Engineer: Which surface of the target, a bacterial hydrogenase maturation protease, does this nanobody cover?

Target: MAMGDTLILGLGNPLRGDDGLGPAVVEWLRRQGLPPGTVVIDGGTGGLDLVLTMMGYRRVLIVDAAELGRAPGAWACFRPDLARVETMEAAFSMHQAGLAEALALGAALRVLPEEVVIFGVQPAQTGWAPGLSAEVQAVVPVVGQEILRTLASSPQVGGRDRYETGSEYGEDSDHR

Starting binder: EVQLVESGGGLVQAGGSLRLSCVASGITVSTNYLAWYRQPPGNERDWVATIYDSIINYADSVKGRFTVSRDNAKNTLYLQMNSLEPEDTATYYCWDNDTDIWGQGTLVTVSS

Computed backbone of the complex, before any changes:
Amino acid sequence: MAMGDTLILGLGNPLRGDDGLGPAVVEWLRRQGLPPGTVVIDGGTGGLDLVLTMMGYRRVLIVDAAELGRAPGAWACFRPDLARVETMEAAFSMHQAGLAEALALGAALRVLPEEVVIFGVQPAQTGWAPGLSAEVQAVVPVVGQEILRTLASSPQVGGRDRYETGSEYGEDSDHR
Amino acid sequence: EVQLVESGGGLVQAGGSLRLSCVASGITVSTNYLAWYRQPPGNERDWVATIYDSIINYADSVKGRFTVSRDNAKNTLYLQMNSLEPEDTATYYCWDNDTDIWGQGTLVTVSS
């Protein structure tokens, strides 16, 4: 069994409202025709295991709920500056304990994929009740389609798509 | 400079129709994730609808009555509102996901 070229990793707890966004995108993608070499994994809420899961892939695309300081259902696509991954914790109120920490550890150990892309979606609520809010549910096919578009293109160098640069993640609000 | 400018709001009787426009500059309506929101008087801003490429979604409260469309040549997003009810009274905003820019809003008042 060969490792794939690209890993798509959906994170979150489907029992906690909009925290189930990552798993929902994974399920949406599993119904699509995916390019050869693409692996789609529901990564759960794991911490350090994420580093091990990502090792060996050239590219990883991560989907997670994230506090962006924006309206629920807003989303952003990031190419983190791996020298500055630790500043993501200052910019996010992460419900997945440890994603930013896992990325920082993987970067320090030099075991991260060559390309890391994060699709963060602003939740409306993450209380203990399964099911996505309407506005977050509406985002699932949109983020899924954006992932498919990303799979069809060459790996990006310099982050010139619709992505934010990773260097400004340390801000509490979207004041720029 | 990115701008979103809504227009088309006004006073309308229950059961009536209005078409709102959102003229965009500095972004491309055909490619961006765009949304309509509304803020009823004294309430928080509520999601109404989103459009991204061919994907359109609506809040349950407006499904079947409201329709989102766009004119790419005019870089304009539309919200066709039919069968309006007093509960639809609100300031309507368009919003662009990439820039997090909101329009100034256009007031819709539906009288009974």

Analyst: It covers a loop and strand at target R70 to W75, and a helical face from A134 to E146. Every structure here is modelled, and every outcome is a prediction rather than a measurement. Numbering is sequential along each chain, not by an antibody scheme.

Engineer: Taking the start as the incumbent, is the binder substitution I55P tolerated?

Analyst: No, predicted affinity falls sharply. I55 in CDR2 rests against target P141 and V142, and the variant has no reliable docking. Proline may both shrink that hydrophobic contact and distort the loop.

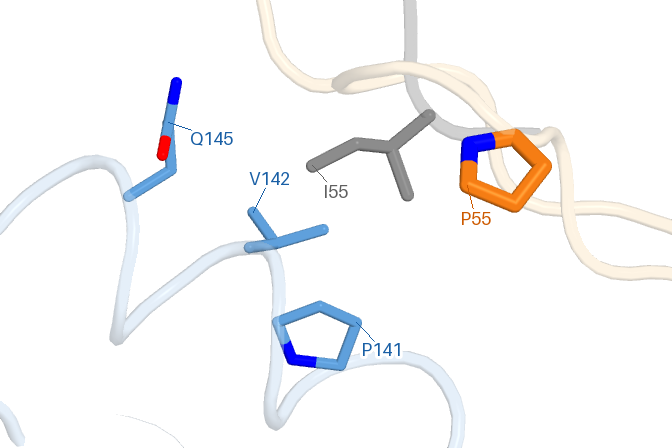
I55P overlaid on the earlier pose, with the old side chain gray, the new one orange, and target P141, V142 and Q145 blue. Dashes in these pictures mark polar contacts in a single prediction; some don't hold up in repeat predictions, and the text doesn't count them.

Engineer: How does Y52W alter the interaction?

Analyst: The predicted interaction is greatly diminished. Y52 in CDR2 lies against target V142 and hydrogen-bonds to E146. Tryptophan is larger and lacks the hydroxyl, which may be why no dependable complex emerges.

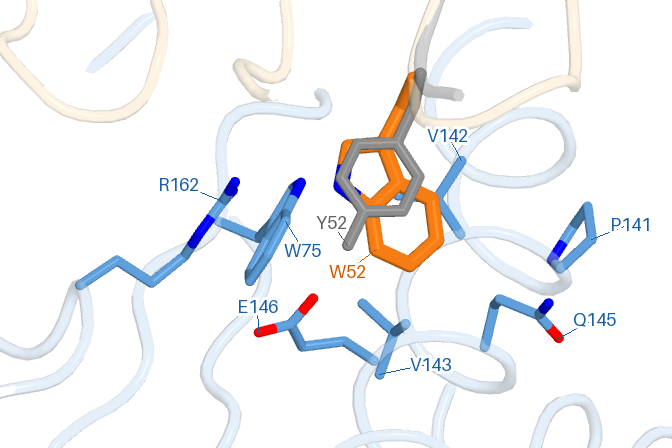
Y52W overlaid on the earlier pose, near target V142, Q145 and E146.

Engineer: Tell me what Y33F/N97S does to affinity.

Analyst: It lowers predicted affinity steeply, leaving the binder's placement uncertain. Y33 in CDR1 contacts target W75 and V142, while N97 in CDR3 leans on W75 and hydrogen-bonds to its backbone. Phenylalanine drops a hydroxyl and serine has less reach, so either could be responsible.

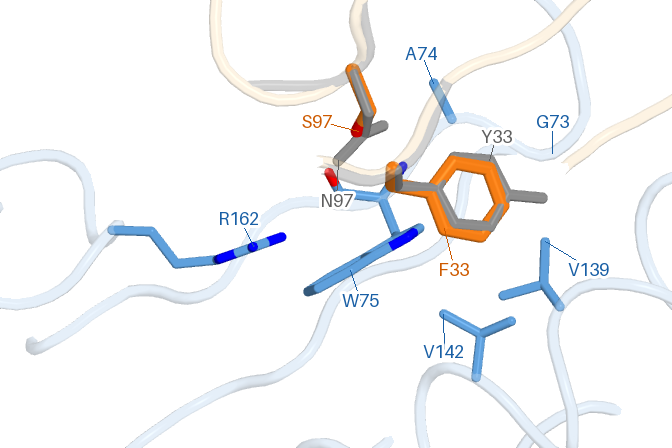
Y33F/N97S overlaid on the earlier pose, near target A74, W75 and V142.

Engineer: Does Y33L/I55E compromise recognition?

Analyst: Yes, severely in the prediction, with no trustworthy pose. Both original residues touch target V142. Removing an aromatic ring and bringing a charge to this nonpolar patch could each be costly.

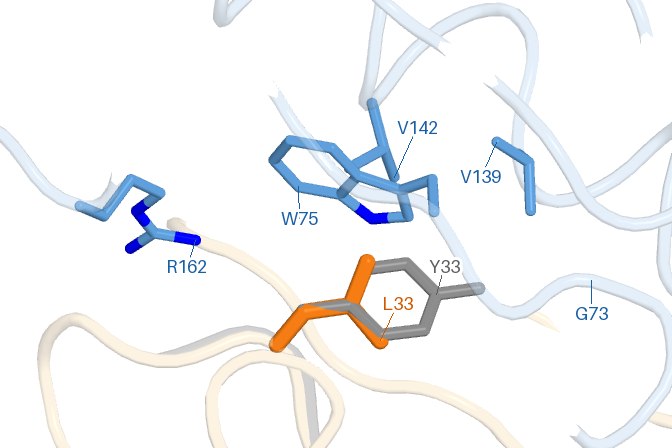
Y33L overlaid on the earlier pose, near target W75, V139 and V142.

Engineer: In what direction, if any, would N97Q move binding?

Analyst: Far downward, as computed. Besides engaging target W75, binder N97 hydrogen-bonds through its own backbone to target R70. Glutamine keeps the amide but adds a carbon, and the docking becomes unreliable, suggesting that exact reach matters here.

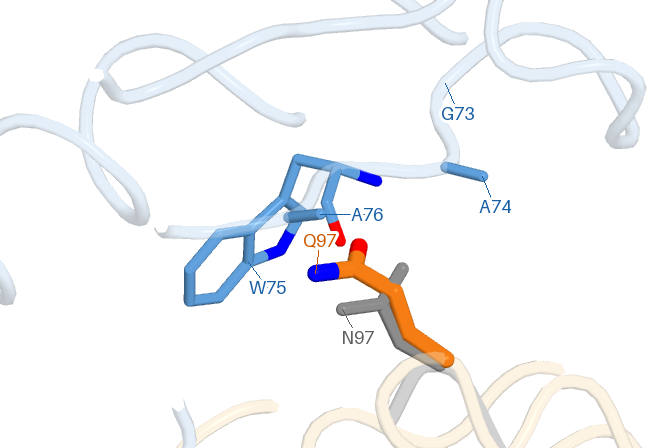
N97Q overlaid on the earlier pose, near target G73, A74 and W75.

Engineer: Is T31N/Y33R tolerated without loss of affinity?

Analyst: No, much predicted affinity is lost, along with any clear pose. T31 in CDR1 bonds to target R162 through its backbone, which asparagine could also do. Arginine would put a charge beside target W75 and V142, a plausible problem that this pair cannot isolate.

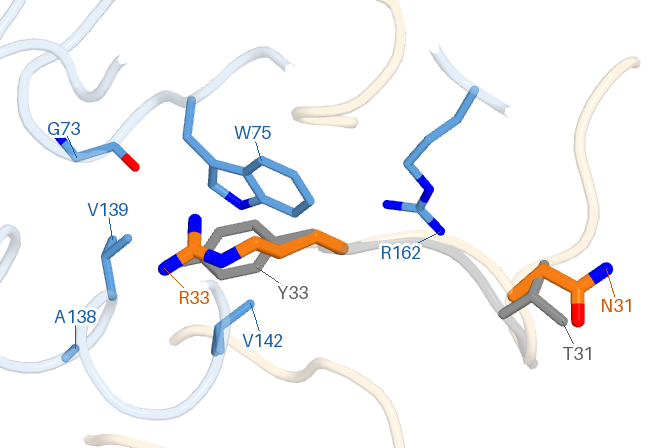
T31N/Y33R overlaid on the earlier pose, near target W75, V142 and R162.

Engineer: State how I55V/D100E alters the interaction.

Analyst: The modelled interaction is greatly diminished, and the new contacts are uncertain. Valine offers target P141 and V142 one carbon fewer, while glutamate lengthens the CDR3 acid lying against target R70. Both substitutions are conservative, so at least one site seems sensitive to size.

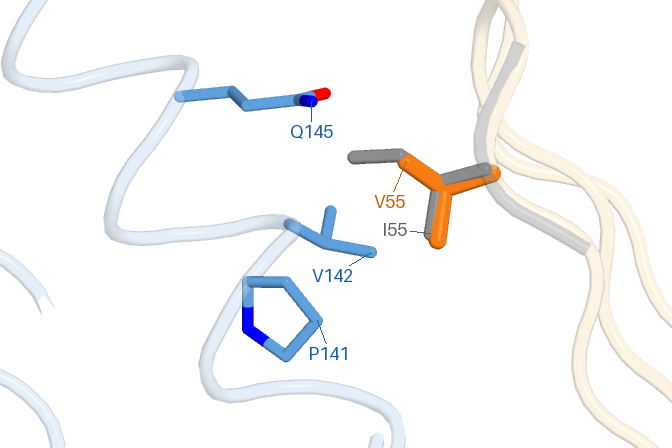
I55V beside target P141, V142 and Q145.

Engineer: What does N32D/Y33L do to affinity?

Analyst: It lowers predicted affinity. Binder L33 still meets target W75 but misses V142. N32 in CDR1 grazed target R162, whereas D32 has no stable contact, and the backbone bond from binder T31 to R162 also disappears. Leucine seems unable to span the patch as tyrosine does, though both substitutions may contribute.

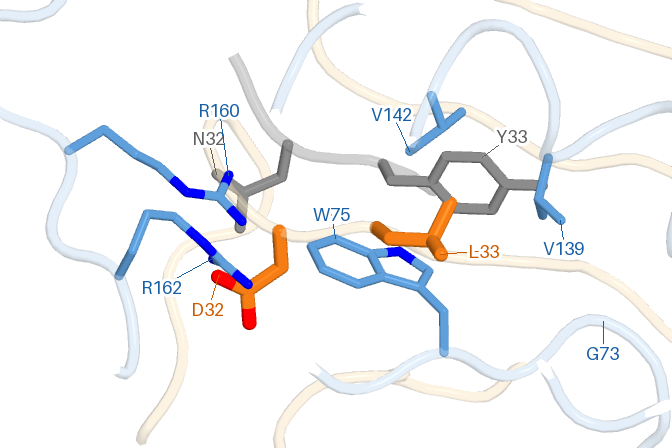
N32D/Y33L with target W75, V142 and R162.

Engineer: Does S54D compromise recognition?

Analyst: No, predicted recognition improves, and this variant becomes the incumbent. Neither serine nor aspartate at this CDR2 position holds a lasting contact with the target, so the contacts do not explain why the added negative charge is accompanied by a gain.

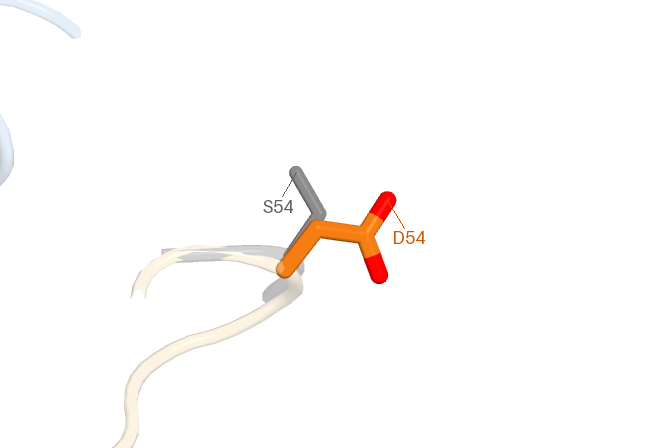
S54D, with no target residue close enough to be drawn.

Engineer: Which way, if any, would T50V/I55F move binding from there?

Analyst: Steeply downward in the prediction, with no settled docking. T50 in CDR2 only brushes target A138, while I55 now sits against target P141, V142 and Q145. A phenyl ring may crowd that helix, or losing threonine's hydroxyl may matter.

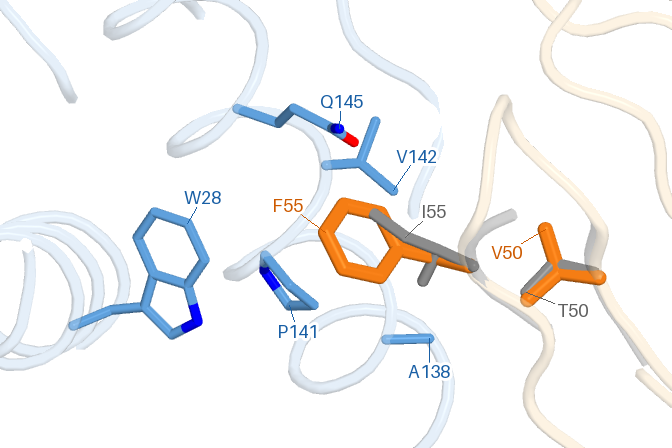
T50V/I55F overlaid on the earlier pose, near target A138, P141, V142 and Q145.

Engineer: Is Y33W/D100S tolerated?

Analyst: No, expected affinity drops heavily, and the binder cannot be placed reliably. Tryptophan may be too bulky for tyrosine's place against target W75 and V142, while serine removes a negative charge beside target R70. This step does not separate the two.

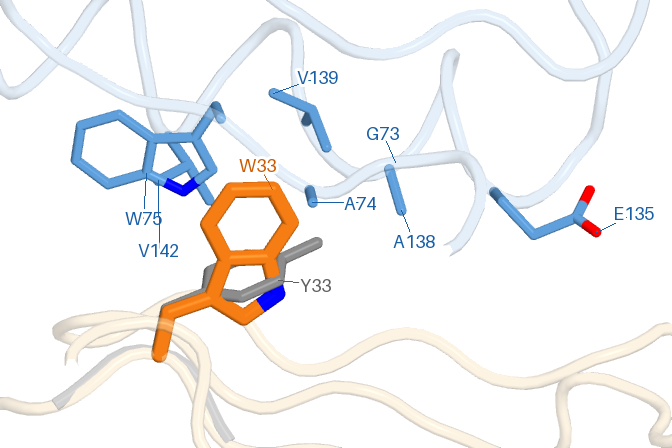
Y33W overlaid on the earlier pose, near target W75, V139 and V142.

Engineer: How does I56T/N57G alter the interaction?

Analyst: The predicted interaction is enhanced, and both CDR2 substitutions join S54D in the incumbent. Position 56 has no persistent target contact before or after. N57 pressed against target A138, which G57 hardly reaches, so the contacts do not account for the gain. Glycine's backbone freedom or threonine's greater polarity might suit the loop, but neither is isolated.

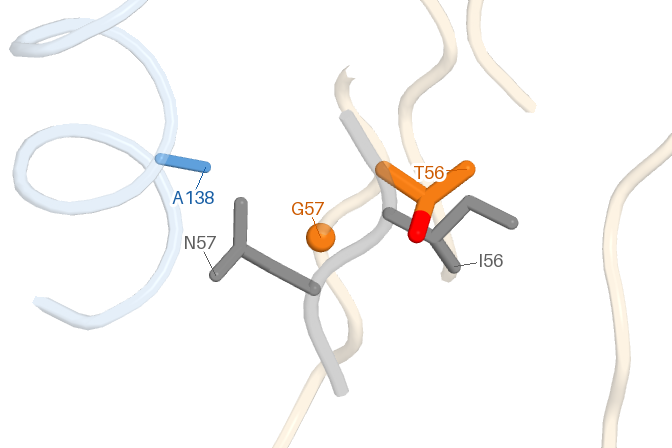
I56T/N57G near target A138.

Engineer: Tell me what D53L/G57Y does to affinity.

Analyst: It lowers computed affinity sharply. In the incumbent, D53 of CDR2 hydrogen-bonds to target Q145 and forms a salt bridge with R149, and leucine loses both. Y57 settles onto target A138 and P141, but binder I55 loses its own contact with P141. The new packing apparently fails to repay those losses.

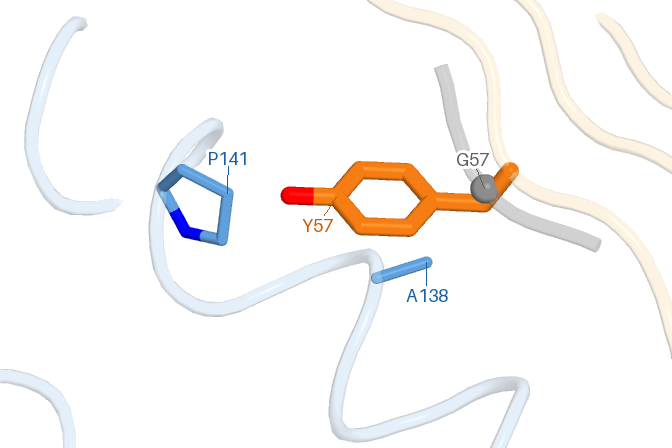
G57Y beside target A138 and P141.

Engineer: Does Y33I compromise recognition?

Analyst: Yes, predicted recognition suffers badly, and no convincing pose remains. Here position 33 changes alone. A short, branched side chain probably cannot replace the flat ring that spans target W75 and V142.

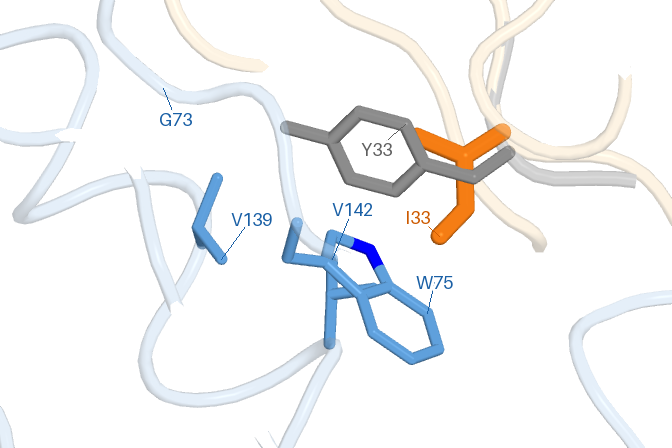
Y33I with target W75, V139 and V142.

Engineer: In what direction would Y58H/D98I move binding?

Analyst: Downward, as modelled. Position 58 in CDR2 makes no consistent target contact with either ring. D98 in CDR3 began with a salt bridge to target R162 but has no regular partner in the incumbent, and I98 merely skims target R70. These contacts leave the decline unexplained.

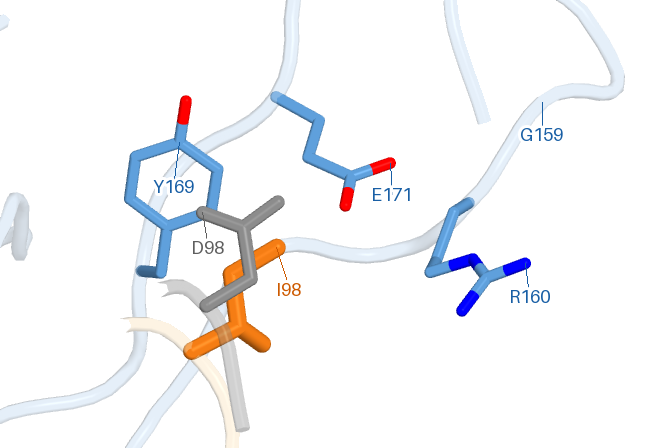
D98I with target G159, R160, Y169 and E171.

Engineer: Which design is best overall?

Analyst: The one carrying S54D/I56T/N57G, which is predicted to bind far better than the start and has a confidently modelled interface.

Final binder: EVQLVESGGGLVQAGGSLRLSCVASGITVSTNYLAWYRQPPGNERDWVATIYDDITGYADSVKGRFTVSRDNAKNTLYLQMNSLEPEDTATYYCWDNDTDIWGQGTLVTVSS

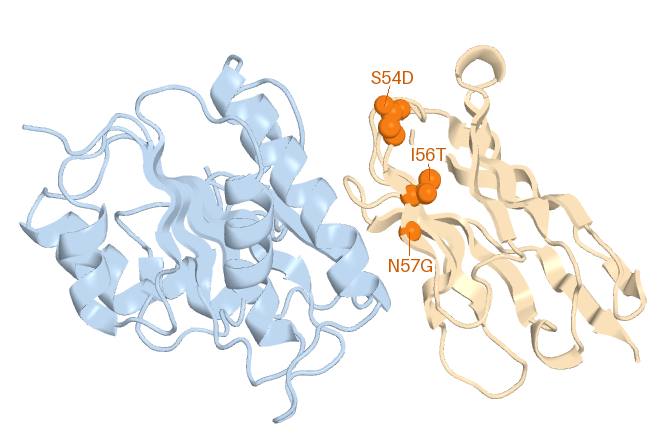
The final complex, with the target pale blue, the binder pale orange, and side chains that differ from the start as orange spheres.

Engineer: What does this target want from a binder?

Analyst: The predictions favor closely fitted packing around target V142. That means tyrosine at binder position 33 reaching target W75, isoleucine at 55 against P141 and Q145, and tyrosine at 52 hydrogen-bonding to E146 and R149. Aspartate at binder position 53 complements target Q145 and R149.

Along the loop and strand, they favor binder N97 bonding to the backbone of target W75, and binder D100 beside target R70, though D100, like D53, is only ever changed in a pair. Binder Y37, W95 and W102 cover target A71, P72 and A74, and binder W47 covers the helix around A138, but no substitution probes these aromatics.

The predicted gains lie at the edge of the interface, with aspartate at binder position 54 and threonine plus glycine at 56 and 57. The predictions argue against resizing the central side chains, placing proline at 55, or making combinations that put charge on the nonpolar patch or remove the acids facing target R70 and R149.